# A nanobody against a CopG-domain protein

The target is a ribbon-helix-helix protein of the CopG family from candidate-phyla bacteria, and the sequence used may be just one domain of it. The binding site is largely helical, mixing aromatic and charged side chains, with loops at its edge.

Target sequence: MKTVQIRLTPEQLESIDGKVDEGLFQSRSEAIRDYIRKAEFFEALAQFRALAAKAGLTEEEVWKDDEAIRKALYRKLFGNAKPA

Starting nanobody: QVKLEESGGGLVQAGGSLRLSCAASGSTLSGSLVGWFRQAPGKEREFVADIEVFKGSTDYADSVKGRFTIYRDNYKNTVYLQMNSLKPEDTAVYYCNILNLDTGVSGWGQGTQVTVSS

Computed backbone of the complex, before any changes:
């Protein structure tokens, strides 16, 4: 794991600190890593859905594949990480 | 807003059973993926099981299939992990995670220790 320095707006930091205080994340760093994971999750899922739409497929025609893809993304992106 | 409380960990002999709980408050688990992940000392966190709460569909890591069952209780807004036939290699801190597919809200529980003695 590599250390980097970042600058956040006061509003961004307040939002992150609020979620840490509520117990959703153990630290600021864990919260930021999780935000990156879910951004990657939703971007990949959105790309699959866009490709299906361009192919003319309906939601009903692809829902099992969509479920399989979001489950695989979840397992891949949210596993294999050290806790903060 | 959303809070996760994990419980049910402890010390148990090999072959025993434990049930972990991940209770959510401040928001419903409906519309979410909920997963259990575990981390043993010096190892990376690994996937154990997940459930898509609305549909009830589940997946398991190969190492726990047939021994562990993930399920939900909508009344209590809680997801459970029933762990049977426990082995020393199941010893780890277990974390629950939520990812709401509609809102993008996500978070982790604090972790609960499971220790399986031989």
């Amino acid at each position: 794991m590599k250390t980097v320095q970042i600058r956040l707006t006061p509003e961004q930091l307040e939002s992150i600190d609020g979620k840490v205080d509520e117990g959703l994340f153990q630290s600021r760093s864990e919260a930021i890593r999780d935000y990156i994971r879910k951004a990657e999750f939703f971007e990949a899922l959105a790309q699959f859905r866009a490709l299906a739409a361009k192919a003319g497929l309906t939601e009903e025609e692809v829902w099992k594949d969509d479920e399989a893809i979001r489950k695989a993304l979840y397992r891949k992106l949210f596993g294999n990480a050290k806790p903060a | 807003q959303v809070k996760l409380e994990e419980s049910g960990g402890g010390l148990v002999q090999a072959g025993g059973s434990l049930r972990l709980s991940c209770a959510a408050s401040g928001s419903t688990l409906s519309g979410s993926l909920v997963g259990w992940f575990r981390q043993a000392p010096g190892k990376e966190r690994e996937f154990v099981a997940d459930i898509e709460v609305f549909k009830g569909s589940t997946d398991y890591a190969d190492s726990v299939k047939g021994r562990f069952t993930i399920y939900r209780d909508n009344y209590k807004n809680t997801v459970y992990l029933q762990m049977n036939s426990l082995k020393p290699e199941d010893t780890a801190v277990y974390y629950c995670n939520i990812l709401n597919l509609d809102t993008g809200v996500s978070g982790w529980g604090q972790g609960t220790q499971v220790t399986v003695s031989s």

Residues are numbered sequentially along each chain, not by an antibody scheme. All structures and binding changes here are computed predictions, not experimental observations. Each step mutates the current lead, the best nanobody so far, and is compared with it.

## Step 1: p.Gly107Leu

Gly107, in the nanobody's CDR3, only grazes target Leu24 and Phe25. Leucine here is expected to reduce affinity. It rests against Leu24, but nanobody Arg45 loses its salt bridge to target Glu30, and nanobody Ser106 and Trp108 each lose a hydrogen bond. A side chain may disturb the neighboring backbone.

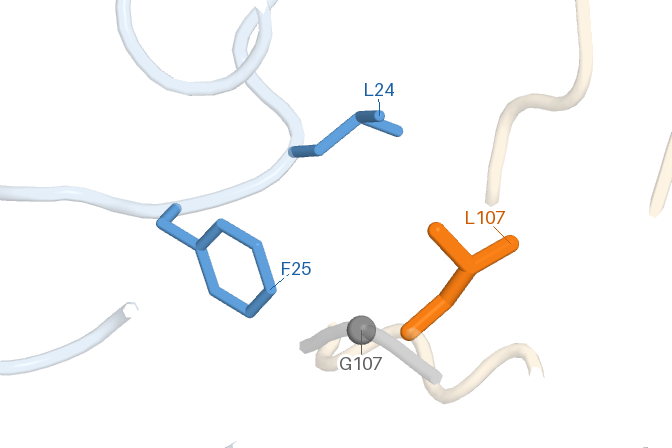
p.Gly107Leu beside target Leu24 and Phe25, with the old residue gray, the new one orange and target residues blue. The close-ups each come from a single predicted structure, whose polar contacts are dashed; the text counts only contacts that most of the models share.

## Step 2: p.Gly107Tyr

The same glycine, lying near target Leu24 and Phe25, becomes aromatic. Binding is predicted to diminish. Tyrosine contacts Leu24 with no interactions lost elsewhere, so contacts do not explain the result; glycine's backbone freedom may be what matters.

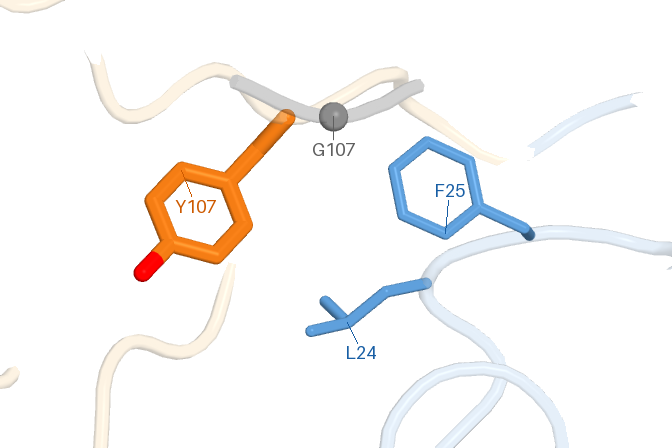
p.Gly107Tyr with target Leu24 and Phe25.

## Step 3: p.Val34Asn/p.Leu101Phe

CDR1 Val34 brushes target Tyr74, while CDR3 Leu101 lies against target Phe41. The pair is expected to reduce affinity. Phe101 additionally reaches target Arg70, but nanobody Trp108 loses its hold on target Leu24 and Phe25. Asn34 remains marginal to the interface and might unsettle the nanobody's core, though either mutation could be responsible.

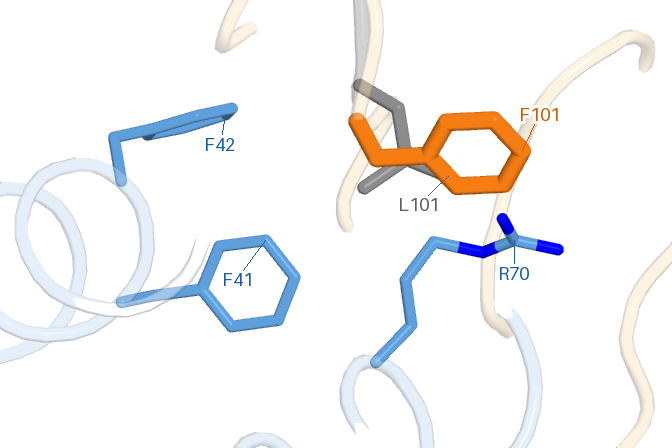
p.Leu101Phe with target Phe41, Phe42 and Arg70.

## Step 4: p.Leu99Asp/p.Gly107Met

CDR3 Leu99 nestles among target Phe41, Phe42, Tyr74 and Phe78, and Gly107 skims target Leu24 and Phe25. Together, these mutations are predicted to diminish binding sharply, and no reliable complex emerges. Burying a carboxylate among aromatic rings is probably costly, and the loss of glycine may add to that.

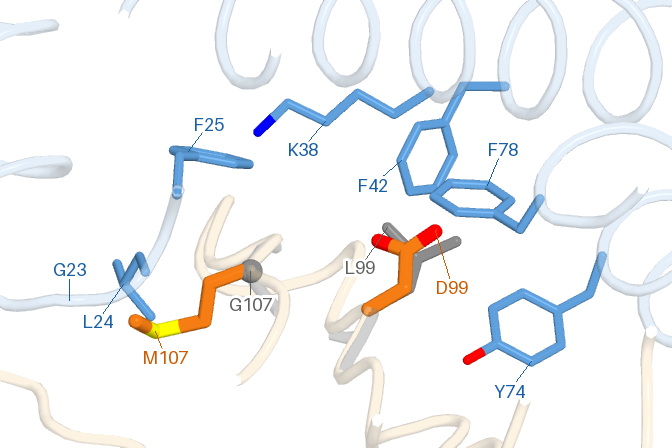
p.Leu99Asp/p.Gly107Met laid onto the lead's pose, near target Leu24, Phe25, Phe42, Tyr74 and Phe78.

## Step 5: p.Leu99Ile/p.Ser106Glu

Leu99 occupies the target's aromatic cluster, and CDR3 Ser106 hydrogen-bonds to target Asp34 and Lys38. A large reduction in affinity is expected, with the binding geometry left uncertain. Isoleucine branches closer to the backbone and may fit poorly, while glutamate could be repelled by Asp34. The two effects cannot be separated.

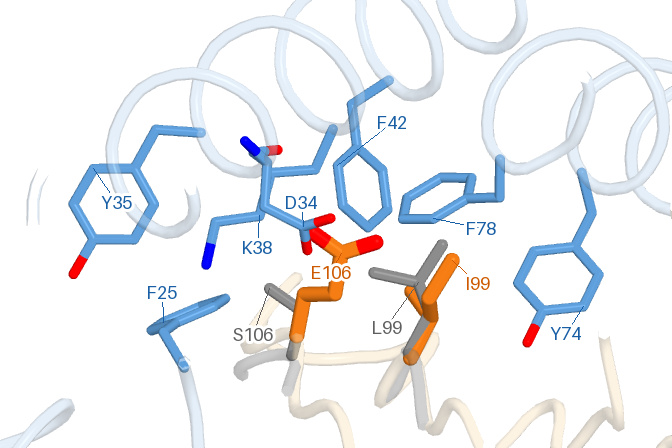
p.Leu99Ile/p.Ser106Glu laid onto the lead's pose, near target Asp34, Lys38, Phe42, Tyr74 and Phe78.

## Step 6: p.Glu52Tyr

Glu52 in CDR2 forms a salt bridge with target Arg70, although it also lies near the like-charged target Glu67. Tyrosine is predicted to diminish binding greatly, and the nanobody cannot be placed with confidence. A bulky neutral ring probably forfeits the charge pairing and may crowd this polar patch.

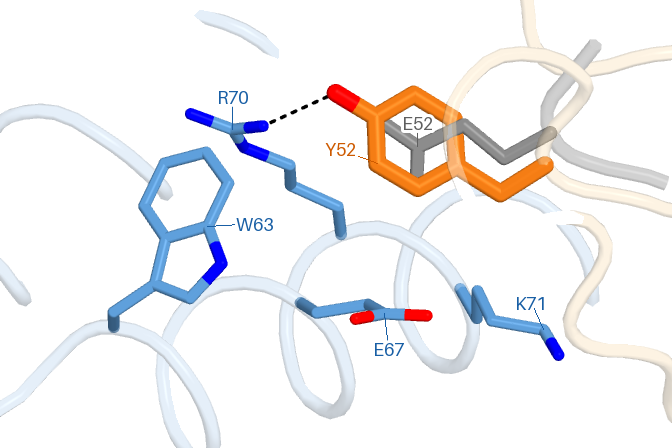
p.Glu52Tyr with target Trp63, Glu67, Arg70 and Lys71.

## Step 7: p.Lys55Arg

CDR2 Lys55 sits close to another positive charge, target Arg70. With arginine, expected affinity is essentially unchanged, and the starting design remains the lead. The new side chain leans on target Trp63, but the likely repulsion from Arg70 persists.

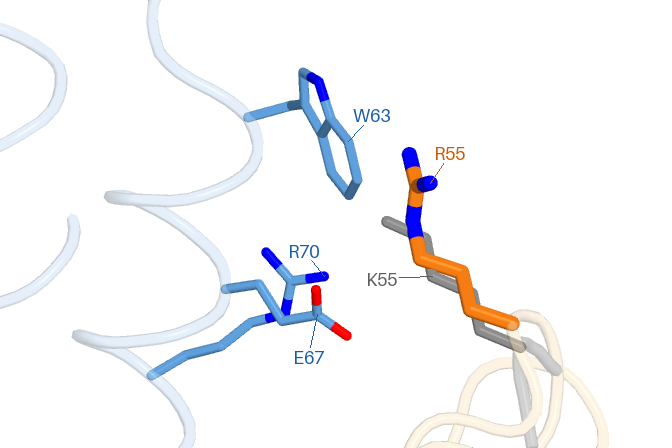
p.Lys55Arg with target Trp63, Glu67 and Arg70.

## Step 8: p.Asp50Val/p.Asp59Trp

Both CDR2 aspartates form salt bridges with target Lys71, and Asp50 also contacts target Tyr74. Replacing them is expected to reduce affinity severely, leaving no dependable model of the complex. Removing both acids at once may leave this basic surface uncompensated, or the new shapes may simply not fit.

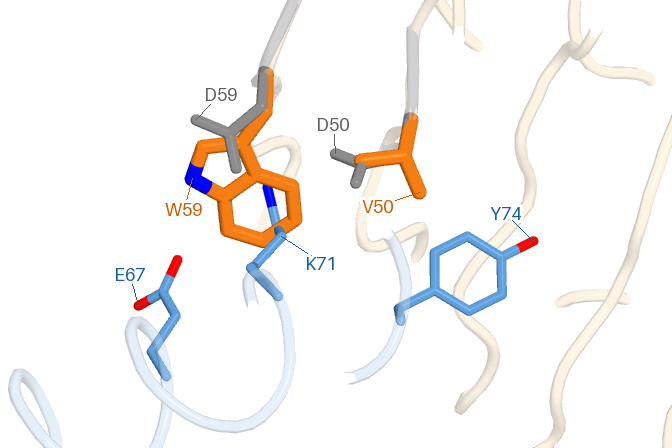
p.Asp50Val/p.Asp59Trp laid onto the lead's pose, near target Glu67, Lys71 and Tyr74.

## Step 9: p.Asn97His/p.Val105Thr

CDR3 Asn97 hydrogen-bonds to target Tyr74 and lies against both it and Phe78, whereas Val105 scarcely meets target Lys38. This combination is predicted to boost binding and becomes the current lead.

His97 keeps those contacts and adds a hydrogen bond to target Asp34, while Thr105 stays peripheral. A polar ring plausibly suits a spot between aromatics and an acid, though neither mutation is tested alone. Elsewhere, nanobody Arg45 is no longer close to the like-charged target Arg37, and nanobody Asp59 pairs with target Arg75 instead of Lys71.

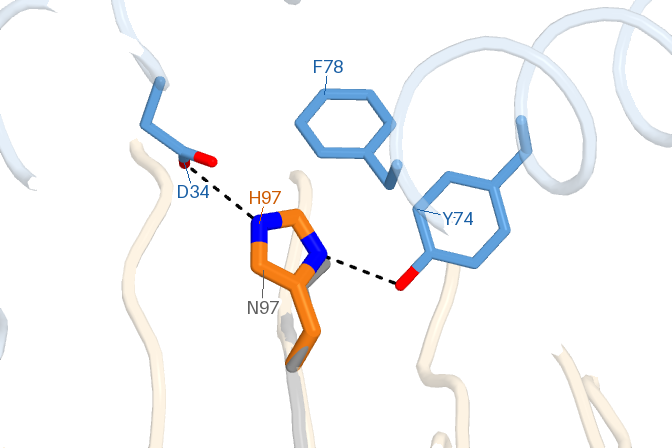
p.Asn97His with target Asp34, Tyr74 and Phe78.

## Step 10: p.Leu99Ala

In the current lead, Leu99 touches target Lys38 as well as Phe41, Phe42, Tyr74 and Phe78. Alanine is predicted to diminish binding drastically, with no trustworthy arrangement of the two proteins. A lone methyl group presumably leaves a cavity among the rings.

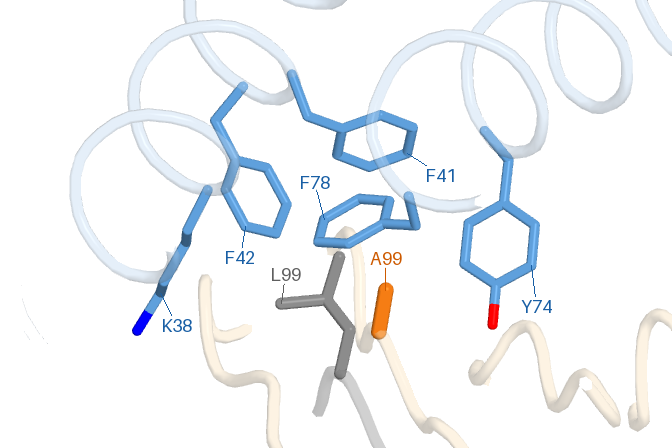
p.Leu99Ala with target Lys38, Phe41, Phe42, Tyr74 and Phe78.

## Step 11: p.Thr58Tyr/p.His97Thr

The backbone of CDR2 Thr58 hydrogen-bonds to target Lys71, and His97 links target Asp34, Tyr74 and Phe78. Affinity is expected to fall steeply, and the complex cannot be modelled reliably. Threonine may be too short to span histidine's partners, but tyrosine at 58 could also contribute.

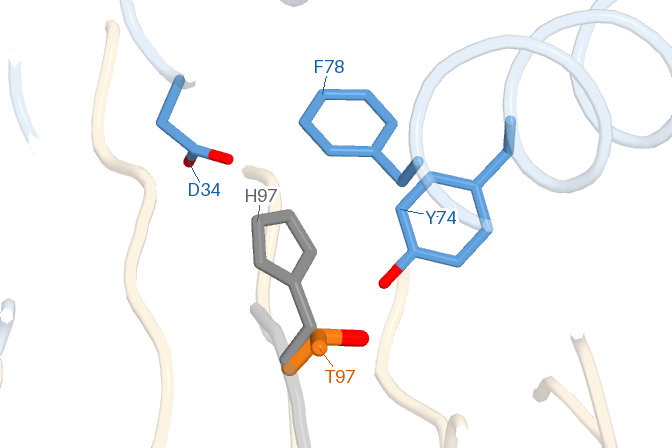
p.His97Thr laid onto the lead's pose, near target Asp34, Tyr74 and Phe78.

## Step 12: p.Gly104Phe

CDR3 Gly104 uses its backbone to hydrogen-bond with target Lys38. Phenylalanine is predicted to leave binding about the same and is not carried forward. The bond survives, and both the new ring and nanobody Leu101 reach target Phe42. There seems to be room here, but little reward for filling it.

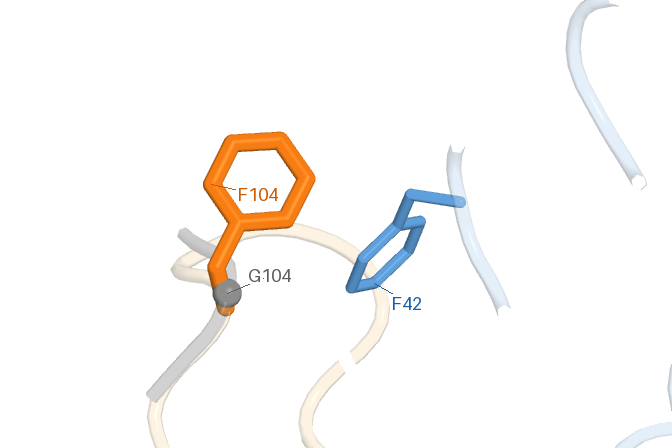
p.Gly104Phe with target Phe42.

## Step 13: p.Leu99Thr

Leu99, surrounded by target Lys38 and the aromatic cluster, becomes a small polar residue. The mutation is expected to reduce affinity greatly and yields no convincing binding mode. Since the isoleucine-containing variant also fares badly, leucine's reach and shape may matter alongside its hydrophobicity.

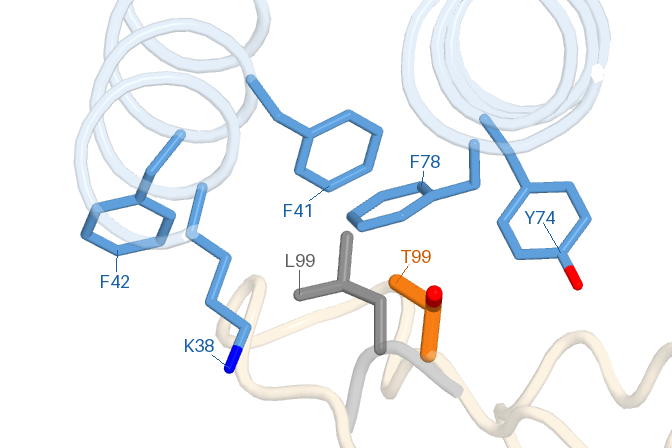
p.Leu99Thr with target Lys38, Phe41, Phe42, Tyr74 and Phe78.

## Step 14: p.Thr58Pro/p.Leu101Phe

Thr58 makes a backbone hydrogen bond to target Lys71, and Leu101 contacts target Phe41. The double mutation is predicted to diminish binding. Phe101 extends to target Phe42 and Arg70, but Pro58 loses the hydrogen bond, and nanobody Asp59 parts from target Arg75. Proline may distort the strand, although Phe101 also appears in the weaker predicted binder of step 3.

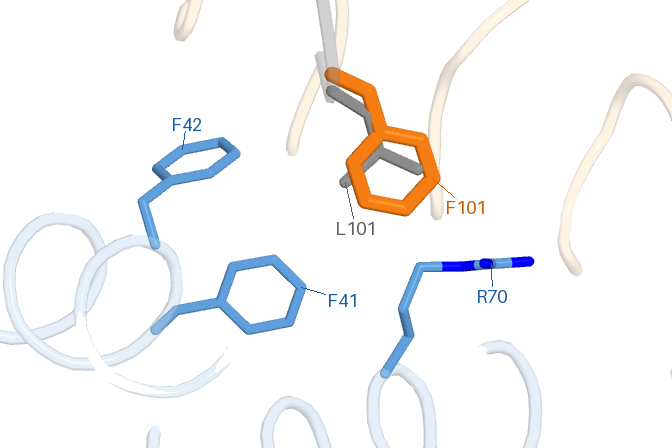
p.Leu101Phe with target Phe41, Phe42 and Arg70.

## Step 15: p.Glu52Asp

Glu52, paired with target Arg70 and close to Glu67, is shortened by one methylene group. This is expected to reduce affinity. Asp52 keeps the salt bridge, but neighboring contacts rearrange, and nanobody Asp50 loses its bridge to target Lys71. Charge alone appears insufficient: a shorter acid may force CDR2 to shift to reach Arg70.

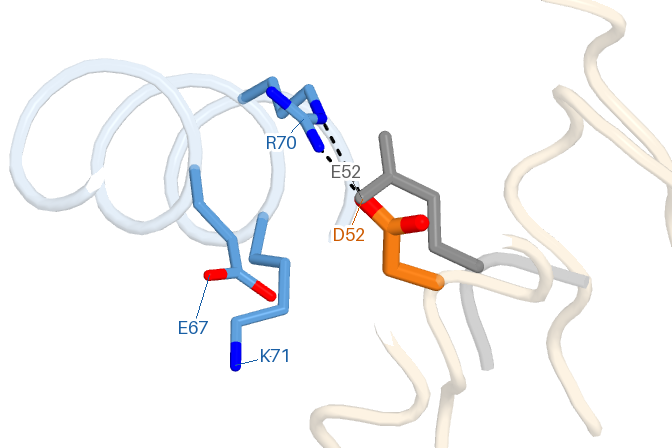
p.Glu52Asp with target Glu67, Arg70 and Lys71.

## Step 16: p.Asn100Tyr

CDR3 Asn100 has only glancing contact with target Phe42. No appreciable change in binding is predicted for tyrosine, so the current lead stands. Nanobody Leu101 gains a contact with target Arg70, but the tyrosine hardly engages the target and probably points away from it.

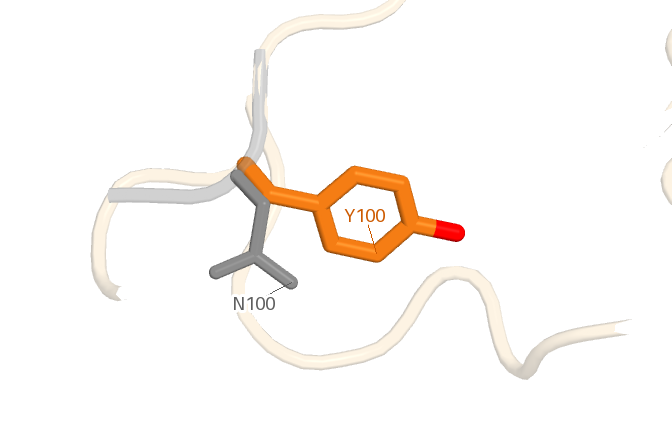
p.Asn100Tyr, with no target residue near enough to be drawn.

## Step 17: p.Ser57Met/p.Asp59His

CDR2 Ser57 hydrogen-bonds to target Glu67 and, through its backbone, to Lys71; Asp59 forms a salt bridge with target Arg75. These mutations are predicted to diminish binding substantially. Met57 retains the backbone bond but merely rests on Glu67, as His59 does on Arg75. Trading polar bonds for simple contact probably serves these charged partners poorly, with each mutation's share unknown.

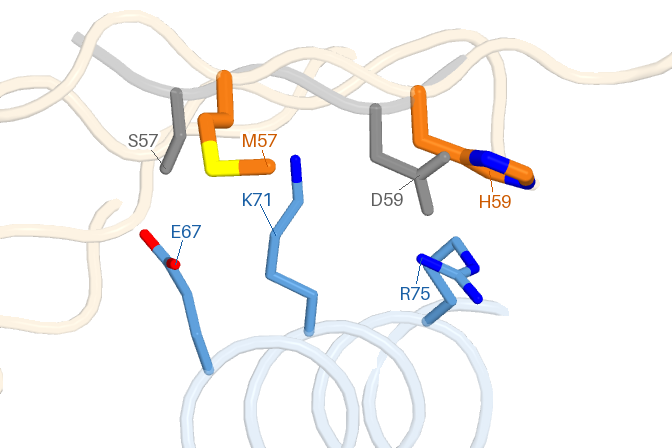
p.Ser57Met/p.Asp59His with target Glu67, Lys71 and Arg75.

## Step 18: p.Asp50Leu

Asp50 forms a salt bridge with target Lys71 while lying against Tyr74. Leucine is expected to enhance affinity, and this variant becomes the current lead. It gives up the bridge but contacts both residues, and nanobody Ser57 now bonds to Lys71 through its side chain instead of its backbone.

The aromatic ring and lysine's hydrocarbon stem may suit a nonpolar neighbor better than an acid that must shed water. The result of step 8 may therefore reflect valine's different shape or the accompanying tryptophan.

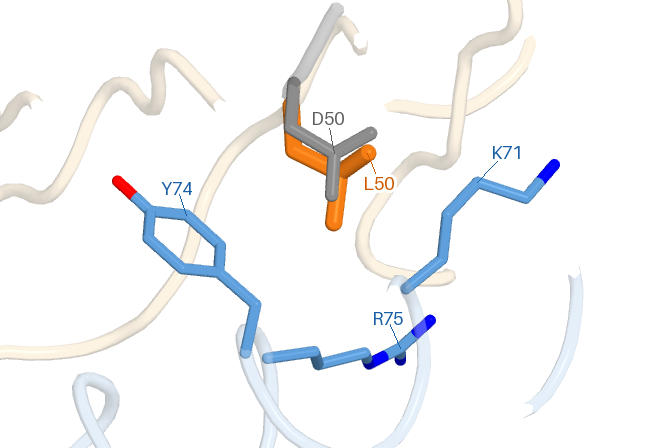
p.Asp50Leu with target Lys71, Tyr74 and Arg75.

## What the target wants from a binder

The best design overall carries p.Asp50Leu/p.Asn97His/p.Val105Thr. It is predicted to bind far better than the starting nanobody, and its modelled interface is moderately confident.

Final nanobody: QVKLEESGGGLVQAGGSLRLSCAASGSTLSGSLVGWFRQAPGKEREFVALIEVFKGSTDYADSVKGRFTIYRDNYKNTVYLQMNSLKPEDTAVYYCHILNLDTGTSGWGQGTQVTVSS

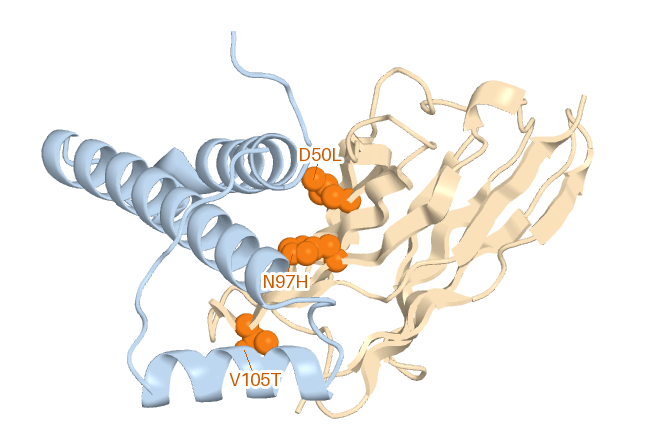
The final complex, with the target pale blue, the nanobody pale orange and side chains that differ from the start as orange spheres.

The predictions favor a well-fitted hydrophobic center. Nanobody Leu99 fills the target's cluster of Phe41, Phe42, Tyr74 and Phe78, and Leu50 covers target Tyr74 and Lys71. Histidine at 97, introduced together with Thr105, combines aromatic contact with a hydrogen bond to target Asp34. Nanobody Leu33, Phe37 and Trp108, never varied, supply further packing.

Around that center, the predictions favor matched polar groups, most clearly a full-length glutamate at 52 facing target Arg70. Paired mutations also suggest keeping nanobody Asp59 opposite target Arg75, and the small hydroxyl side chains of Ser57 and Ser106 beside target Glu67 and Asp34, respectively.

The predictions disfavor small or polar replacements for Leu99, a shorter or aromatic residue at 52, and bulky substitutes for Gly107. The larger side chains tried at nanobody positions 55, 100 and 104 are tolerated without predicted gain, so extra contact alone is a poor guide on this surface.